The target is a HeH/LEM domain-containing protein from Alcaligenaceae.

Target sequence: MKVTNPKPCLVNILVDGDYVRIGPDQSADVPEKAVAALIKAGVLVAAGGQHAQAGDDGPKDPADMRATELKAELDRLGVEYAGNASTEVLRSLYEAKLAEQAGQ

Starting nanobody, numbered sequentially along the chain: QVQLQESGGGLVQAGGSLRLSCAASGTISDFYLTGWYRQAPGKEREFVATIFRSGRIYYADSVKGRFTISRDNAKNTVYLQMNSLKPEDTAVYYCAVRESYMRPHPYWGQGTQVTVSS

Here is the predicted structure of the unmutated complex.
């Protein structure tokens, strides 16, 4: 489906571990499931649709993250990991941290 | 909006068991994280157990081997089976769920009291 970024800043959509970047007032064709919640929250607008209130930023489902994304989040959270850690080890560390933080 | 209702709390003797239930008004499998958290009087809320959409499960060290989290998507309910209860498990237990990307804050239930007497 075709969607438009109504915001004055860049919107990144993660699809199967790759980023789809949509600049201000730019449009892209993306899978409906990847953007349905974003459209409902007003982050993106379906072609010919109206603006809605922008949703809050939230963490991404760890099952959909690549190693580089997991390392970036672990670095942001101050979680140490081995430089040669597998993606599954990285995911487990991140999931454990998310579980702890959900209480916040 | 998602509404969560905990049940199954109560008073139990040390060594006893309880099963907590968390019924959701939305589809629980649509959240990437569902979990149990507890808060004892005068303490910060702490992590107990979580189950991710992928099926991965995490426990706090203090409850490993004693507590089991499970999910029944048909009943839209998450359970916490608590065995070998100790007085230090006394707390209000909260169910929480998280959506990906859309909300930085979890949805919380009202809580259910668990009291373990020695």
């Amino acid at each position: 489906m075709k969607v438009t970024n109504p915001k004055p800043c860049l919107v990144n959509i993660l699809v199967d571990g790759d980023y789809v970047r949509i600049g201000p007032d730019q449009s892209a064709d993306v899978p409906e499931k990847a953007v349905a919640a974003l459209i409902k929250a007003g982050v993106l607008v379906a072609a010919g649709g109206q603006h809605a209130q922008a949703g809050d930023d939230g963490p991404k489902d760890p099952a959909d993250m690549r190693a580089t994304e997991l390392k970036a989040e672990l670095d942001r959270l101050g979680v140490e990991y081995a430089g040669n850690a597998s993606t599954e080890v990285l995911r487990s560390l991140y999931e454990a941290k998310l579980a702890e933080q959900a209480g916040q | 909006q998602v509404q969560l209702q905990e049940s199954g709390g109560g008073l139990v003797q040390a060594g006893g068991s309880l099963r907590l239930s968390c019924a959701a008004s939305g589809t629980i499998s649509d959240f990437y994280l569902t979990g149990w958290y507890r808060q004892a009087p005068g303490k910060e809320r702490e992590f107990v157990a979580t189950i991710f959409r992928s099926g991965r499960i995490y426990y706090a060290d203090s409850v490993k081997g004693r507590f089991t989290i499970s999910r029944d998507n048909a009943k839209n309910t998450v359970y916490l089976q608590m065995n070998s209860l100790k007085p230090e498990d006394t707390a209000v237990y909260y169910c929480a769920v998280r959506e990906s990307y859309m909300r930085p804050h979890p949805y919380w239930g009202q809580g259910t009291q668990v009291t373990v007497s020695s």

Every structure and every effect on binding described here comes from computation, not from experiment.

## Mutant 1: L33F/H105N

In the binder's CDR1, Leu33 rests against target Leu98 and Ala102, while His105 in CDR3 has no steady partner. When L33F/H105N is introduced, the complex is predicted to be tighter, and this mutant becomes the parent for the next swaps.

Phe33 keeps both contacts and adds target Ala99. The pose shifts: binder Arg45 hydrogen-bonds to the backbone of target Gly103, binder Tyr58 and Tyr101 reach target Ser92 and Lys60 respectively, and binder Phe52 leaves target Leu98. The larger ring may cover this nonpolar helix face better, though neither swap is tested alone.

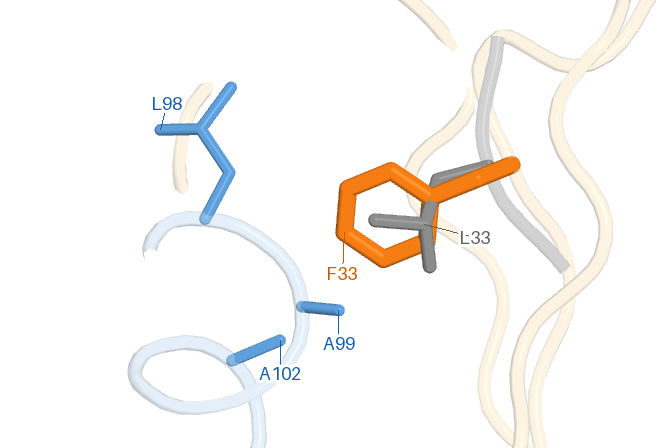
L33F beside target Leu98, Ala99 and Ala102, with the old side chain gray, the new one orange and target residues blue. Dashes in these pictures mark polar contacts in a single prediction; the text goes by what most predictions agree on, which may be fewer bonds.

## Mutant 2: Y58Q/M102T

Tyr58 in CDR2 lies against target Ser92, Glu95 and Ala96 and hydrogen-bonds to Glu95. Met102 in CDR3 grazes target Asp57 and Pro59. With Y58Q/M102T, the binder likely ranks far below the parent.

No reliable bound arrangement emerges, so there are no new contacts to inspect. Losing the tyrosine ring from the helix is a plausible cause, but M102T may contribute.

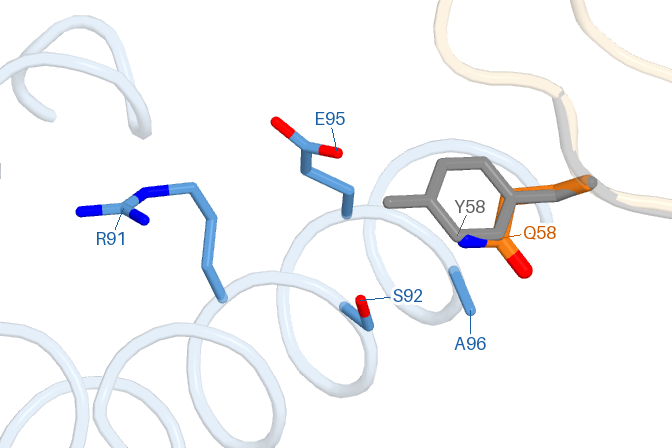
Y58Q overlaid on the parent's pose, near target Arg91, Ser92, Glu95 and Ala96.

## Mutant 3: Y32E/Y58F

Tyr32 in CDR1 touches target Pro62 and Leu98, and binder Tyr58 hydrogen-bonds to target Glu95. Set against the parent, Y32E/Y58F shows inferior predicted binding.

Phe58 preserves the packing but lacks the hydroxyl for that bond, and Glu32 only brushes the old partners. Target Ala99 gains packing from binder Phe52 and loses it from binder Tyr37. The cost could come from the missing bond, the new charge beside nonpolar residues, or both.

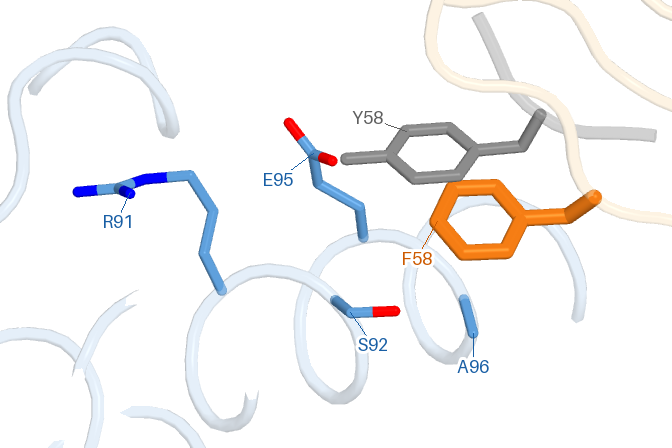
Y58F with target Arg91, Ser92, Glu95 and Ala96.

## Mutant 4: F33L/R98L

Binder Phe33 covers target Leu98, Ala99 and Ala102, while Arg98 in CDR3 lightly touches target Pro59 and Leu98. For F33L/R98L, the modelled interface binds worse.

Leu33 retains just a glancing contact with target Ala102, and the binder's new Leu98 finds no steady partner. Binder Tyr37 and Pro106 also lose packing against the helix. This supports the idea that position 33 benefits from a ring, although R98L clouds the comparison.

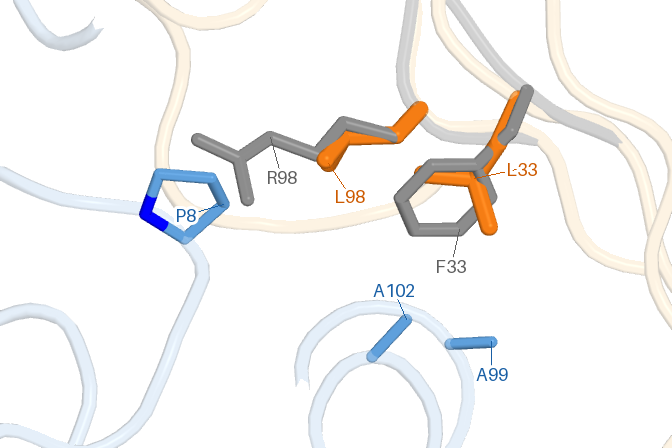
F33L/R98L with target Pro8, Ala99 and Ala102, the parent overlaid on the new pose.

## Mutant 5: F52Y/Y58H

Two CDR2 rings, Phe52 and Tyr58, meet target Glu95, and Tyr58 also spans target Ser92 and Ala96. When F52Y/Y58H is introduced, the predicted complex is far weaker.

The binder cannot be placed with confidence. Both replacements are aromatic but more polar, which suggests that aromatic character alone is not enough at this pair of positions.

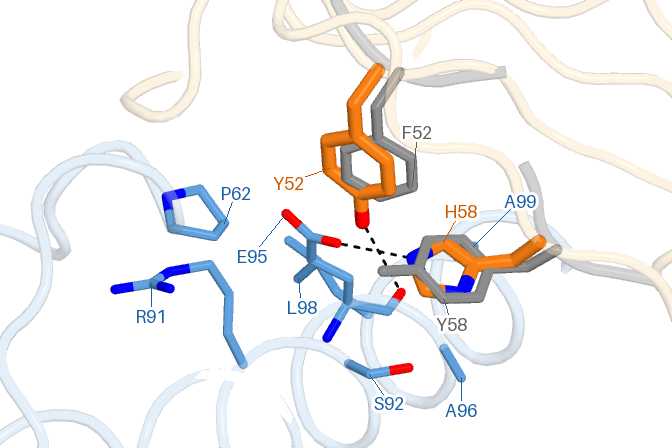
F52Y/Y58H among target residues including Ser92, Glu95, Ala96 and Leu98.

## Mutant 6: Y101L

Tyr101 in CDR3 leans on Lys60 and Asp61 in a target loop. With Y101L, the binder is expected to rank below the parent.

The pose moves, Leu101 settles on target Pro59 and Leu98, and binder Arg56 gains packing with target Arg91 and Glu95. These contacts apparently fail to compensate. A flat ring with a polar tip may suit the charged loop better than a branched hydrocarbon.

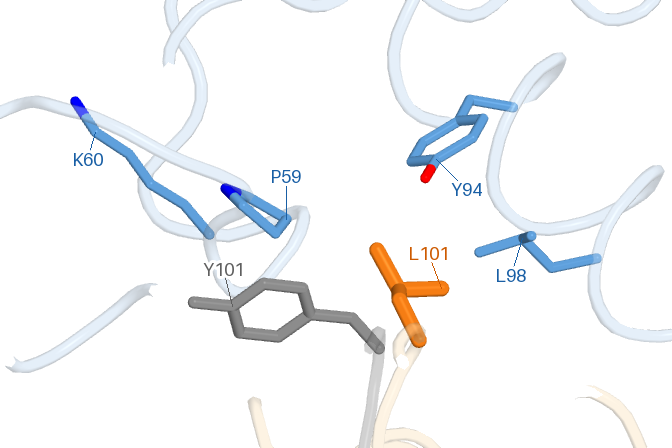
Y101L with target Pro59, Lys60, Tyr94 and Leu98, the parent overlaid on the new pose.

## Mutant 7: F52L/Y58L

Leucines replace binder Phe52 and Tyr58, the rings that contact the helix around target Glu95. Compared with the parent, F52L/Y58L is computed to be far inferior in binding.

No dependable pose is found. Leucine is hydrophobic but offers neither a flat face nor a hydrogen-bonding group, so shape and bonding probably matter here. Each swap's share of the loss is unknown.

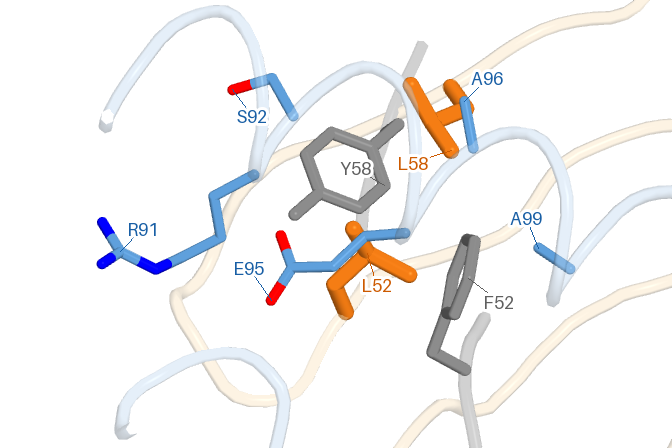
F52L/Y58L with target Arg91, Ser92, Glu95, Ala96 and Ala99.

## Mutant 8: F52W/P104Q

Binder Phe52 sits against target Glu95, whereas Pro104 in CDR3 makes no lasting contact. The F52W/P104Q interface is predicted to bind far worse.

Trp52 reaches target Pro62 and Leu98 as well as Glu95, and Gln104 remains unengaged. However, the pose shifts, separating binder Phe33 from target Leu98 and binder Tyr101 from target Lys60. The bulky indole may gain contacts at its neighbors' expense, or removing proline may alter CDR3.

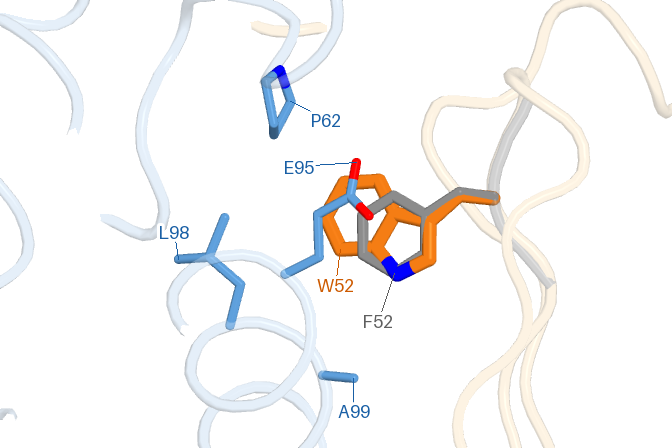
F52W with target Pro62, Glu95, Leu98 and Ala99, the parent overlaid on the new pose.

## Mutant 9: R98L/P106M

In CDR3, Arg98 skims target Pro59 and Leu98, and Pro106 rests on target Ala102. Introducing R98L/P106M weakens the modelled complex.

Met106 keeps the alanine contact, but binder Leu98 has no steady partner. Binder Tyr101 gains target Pro62, while binder Phe33, Tyr37 and Trp108 each lose some helix packing. Both mutants containing R98L fare worse, hinting that the arginine supports nearby side chains, though neither isolates it.

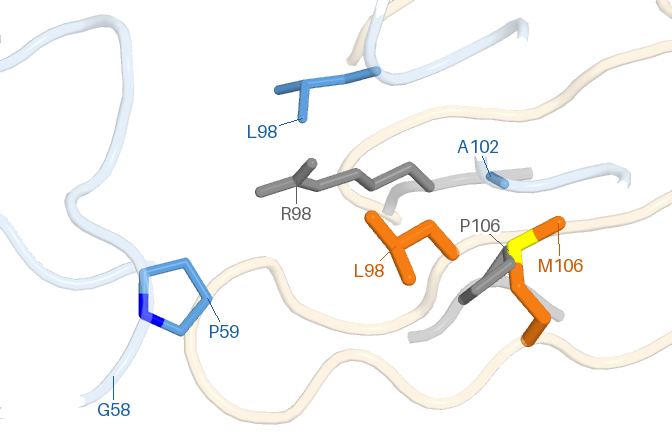
R98L/P106M with target Gly58, Pro59, Leu98 and Ala102.

## Mutant 10: M102L/R103D

Binder Met102 has only faint contact with target Asp57 and Pro59, and its CDR3 neighbor Arg103 has none that persists. With M102L/R103D, the binder likely ranks above the parent, and both swaps are carried forward.

In a shifted pose, Leu102 packs against target Pro59, while Asp103 has no steady partner. Leucine may fit the proline ring better. The charge reversal could also matter, in a way the contacts do not reveal.

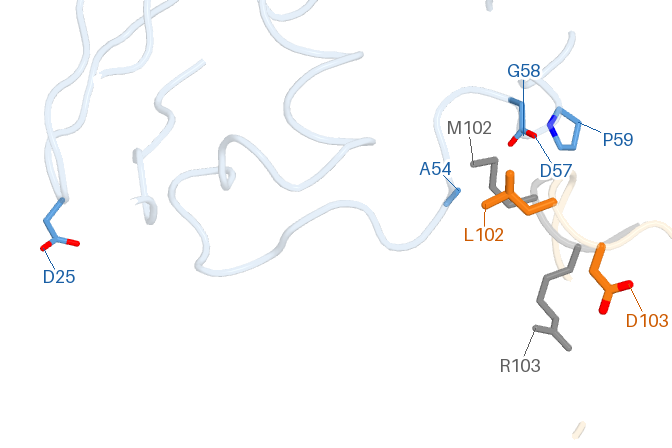
M102L/R103D with target residues including Asp57, Gly58 and Pro59.

## Mutant 11: F52Y/Y101R

In the new parent, Phe52 still meets target Glu95, and Tyr101 lies along target Pro59, Lys60 and Asp61. Against this parent, the predicted binding of F52Y/Y101R is far inferior.

The model yields no trustworthy pose. Arginine might pair with target Asp61 but could also be repelled by Lys60, and its effect cannot be separated from that of the hydroxyl added at position 52.

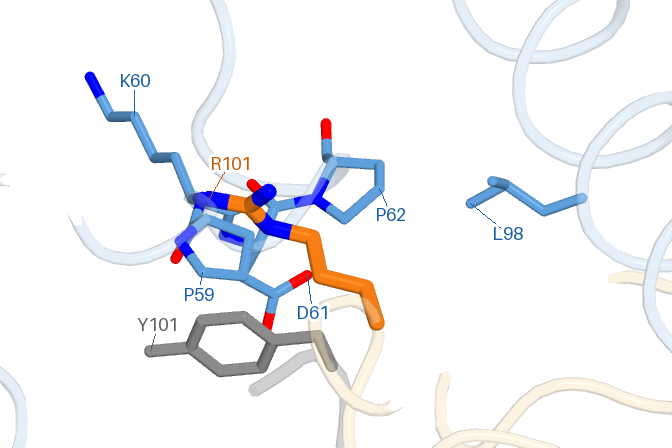
Y101R overlaid on the parent's pose, near target Pro59, Lys60, Asp61 and Pro62.

## Mutant 12: F52Y

This swap simply adds a hydroxyl to binder Phe52, which touches target Glu95. For F52Y, the computed interface binds far worse.

Again the binder has no convincing placement, and here a single swap is responsible. The site may lack room or a bonding partner for the hydroxyl. F52Y could therefore account for the losses in mutants 5 and 11, which consequently say little about Y58H or Y101R.

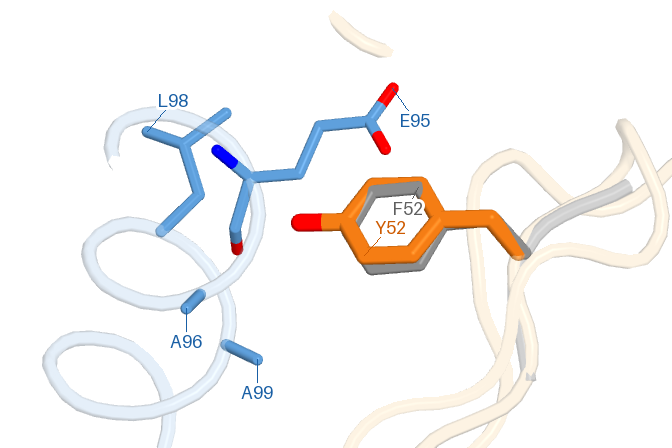
F52Y overlaid on the parent's pose, near target Glu95, Ala96, Leu98 and Ala99.

## Mutant 13: F52Y/R53E

Binder Phe52 contacts target Glu95, and next to it in CDR2, Arg53 forms a salt bridge with target Asp61. When F52Y/R53E is introduced, the complex is expected to be far weaker.

Its geometry is too uncertain to read. Glutamate would probably repel Asp61, but F52Y already causes a large predicted loss by itself.

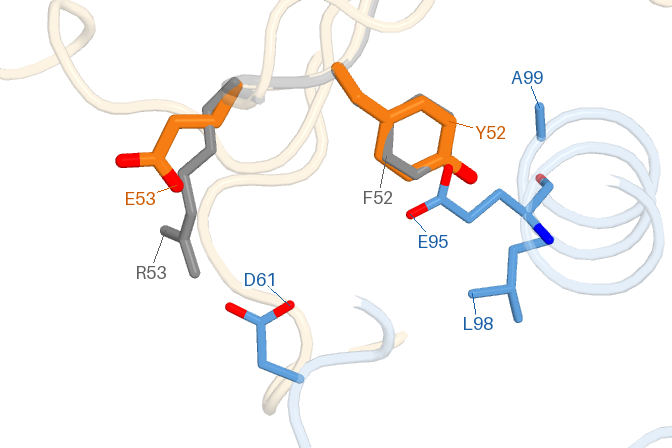
F52Y/R53E overlaid on the parent's pose, near target Asp61, Glu95, Leu98 and Ala99.

## Mutant 14: R53K

Lysine replaces binder Arg53, the salt-bridge partner of target Asp61, and preserves its positive charge. With R53K, the binder likely ranks below the parent.

Lys53 makes no stable target contact. Charge alone seems insufficient: arginine's longer reach and forked guanidinium group may be needed to engage the carboxylate.

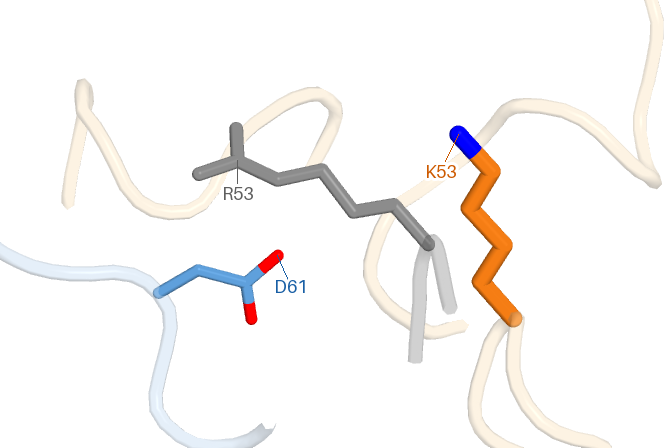
R53K with target Asp61.

## Mutant 15: Y101L

This swap returns in a parent carrying M102L/R103D, where Tyr101 contacts target Pro59, Lys60 and Asp61. Set against that parent, Y101L has far inferior predicted binding.

Leu101 touches the same residues, so the contacts do not explain the drop. In both backgrounds, tyrosine's ring or hydroxyl appears to supply something leucine cannot.

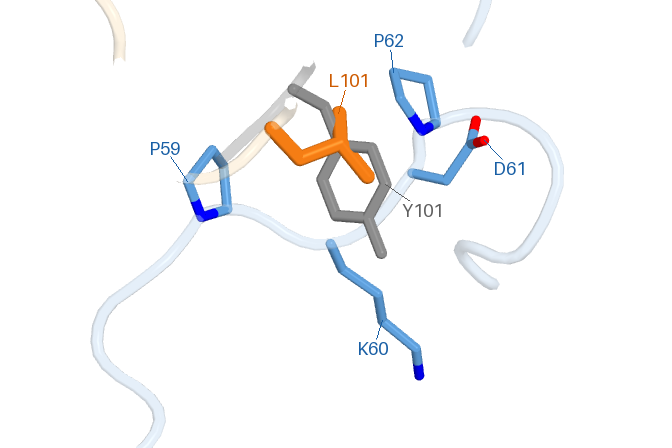
Y101L with target Pro59, Lys60, Asp61 and Pro62.

## Mutant 16: Y32L

Tyr32 in CDR1 lies against target Pro62 and Leu98. For Y32L, the interface is predicted to bind better, and the swap is kept.

Leu32 merely grazes target Asp61 and Pro62, so its own contacts do not account for the gain. A smaller, uncharged side chain may let nearby loops settle more favorably. That would be compatible with the loss seen for Y32E, which adds a charge and comes paired with Y58F.

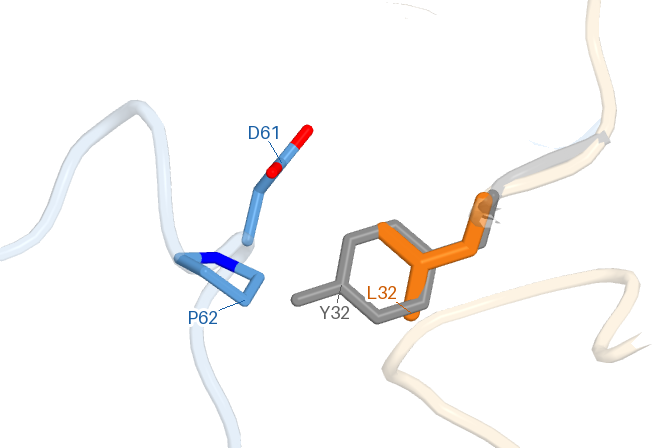
Y32L with target Asp61 and Pro62, the parent overlaid on the new pose.

## The resulting design

The best design is Y32L/L33F/M102L/R103D/H105N, which is predicted to bind far better than the starting nanobody.

Final sequence: QVQLQESGGGLVQAGGSLRLSCAASGTISDFLFTGWYRQAPGKEREFVATIFRSGRIYYADSVKGRFTISRDNAKNTVYLQMNSLKPEDTAVYYCAVRESYLDPNPYWGQGTQVTVSS

In its confidently modelled interface, CDR3 also reaches another part of the target. Binder Glu99 hydrogen-bonds to the backbone of target Met1, and binder Ser100 to target Glu32. Binder Leu102 now rests on target Met1, Ala36 and Ile39.

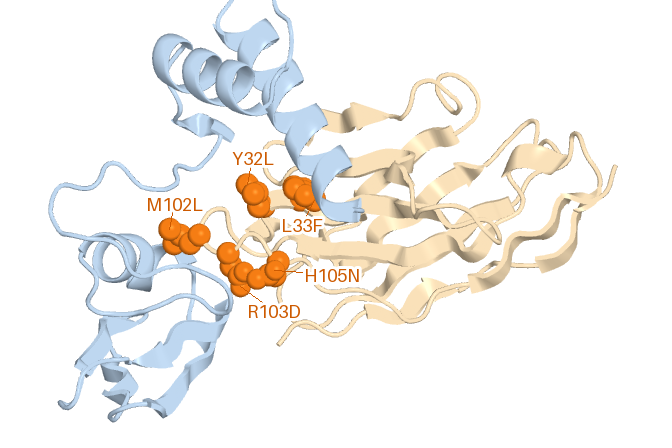
The whole final complex, with the target pale blue, the binder pale orange and side chains that differ from the start as orange spheres.

## What this target wants

The predictions favor aromatic coverage of the target helix from Ser92 to Gly103. On the binder, that means phenylalanine at 52 and, judging from paired swaps, phenylalanine at 33 and a tyrosine at 58 that hydrogen-bonds to target Glu95. Framework residues Tyr37, Arg45, Phe47 and Trp108 also contact this helix, but are never varied.

Along the target loop from Pro59 to Pro62, the predictions favor arginine at binder position 53, bridging to target Asp61, and tyrosine at 101. Leucine is preferred to tyrosine at 32, and Leu102 with Asp103 is favored as a pair.

The clearest swaps to avoid are F52Y, R53K and Y101L, each of which lowers predicted binding on its own. Other replacements tried at 52 and 58, along with R98L, look unfavorable but appear only in combinations. Even a conservative swap needs checking at these positions, because similar chemistry does not ensure a similar fit.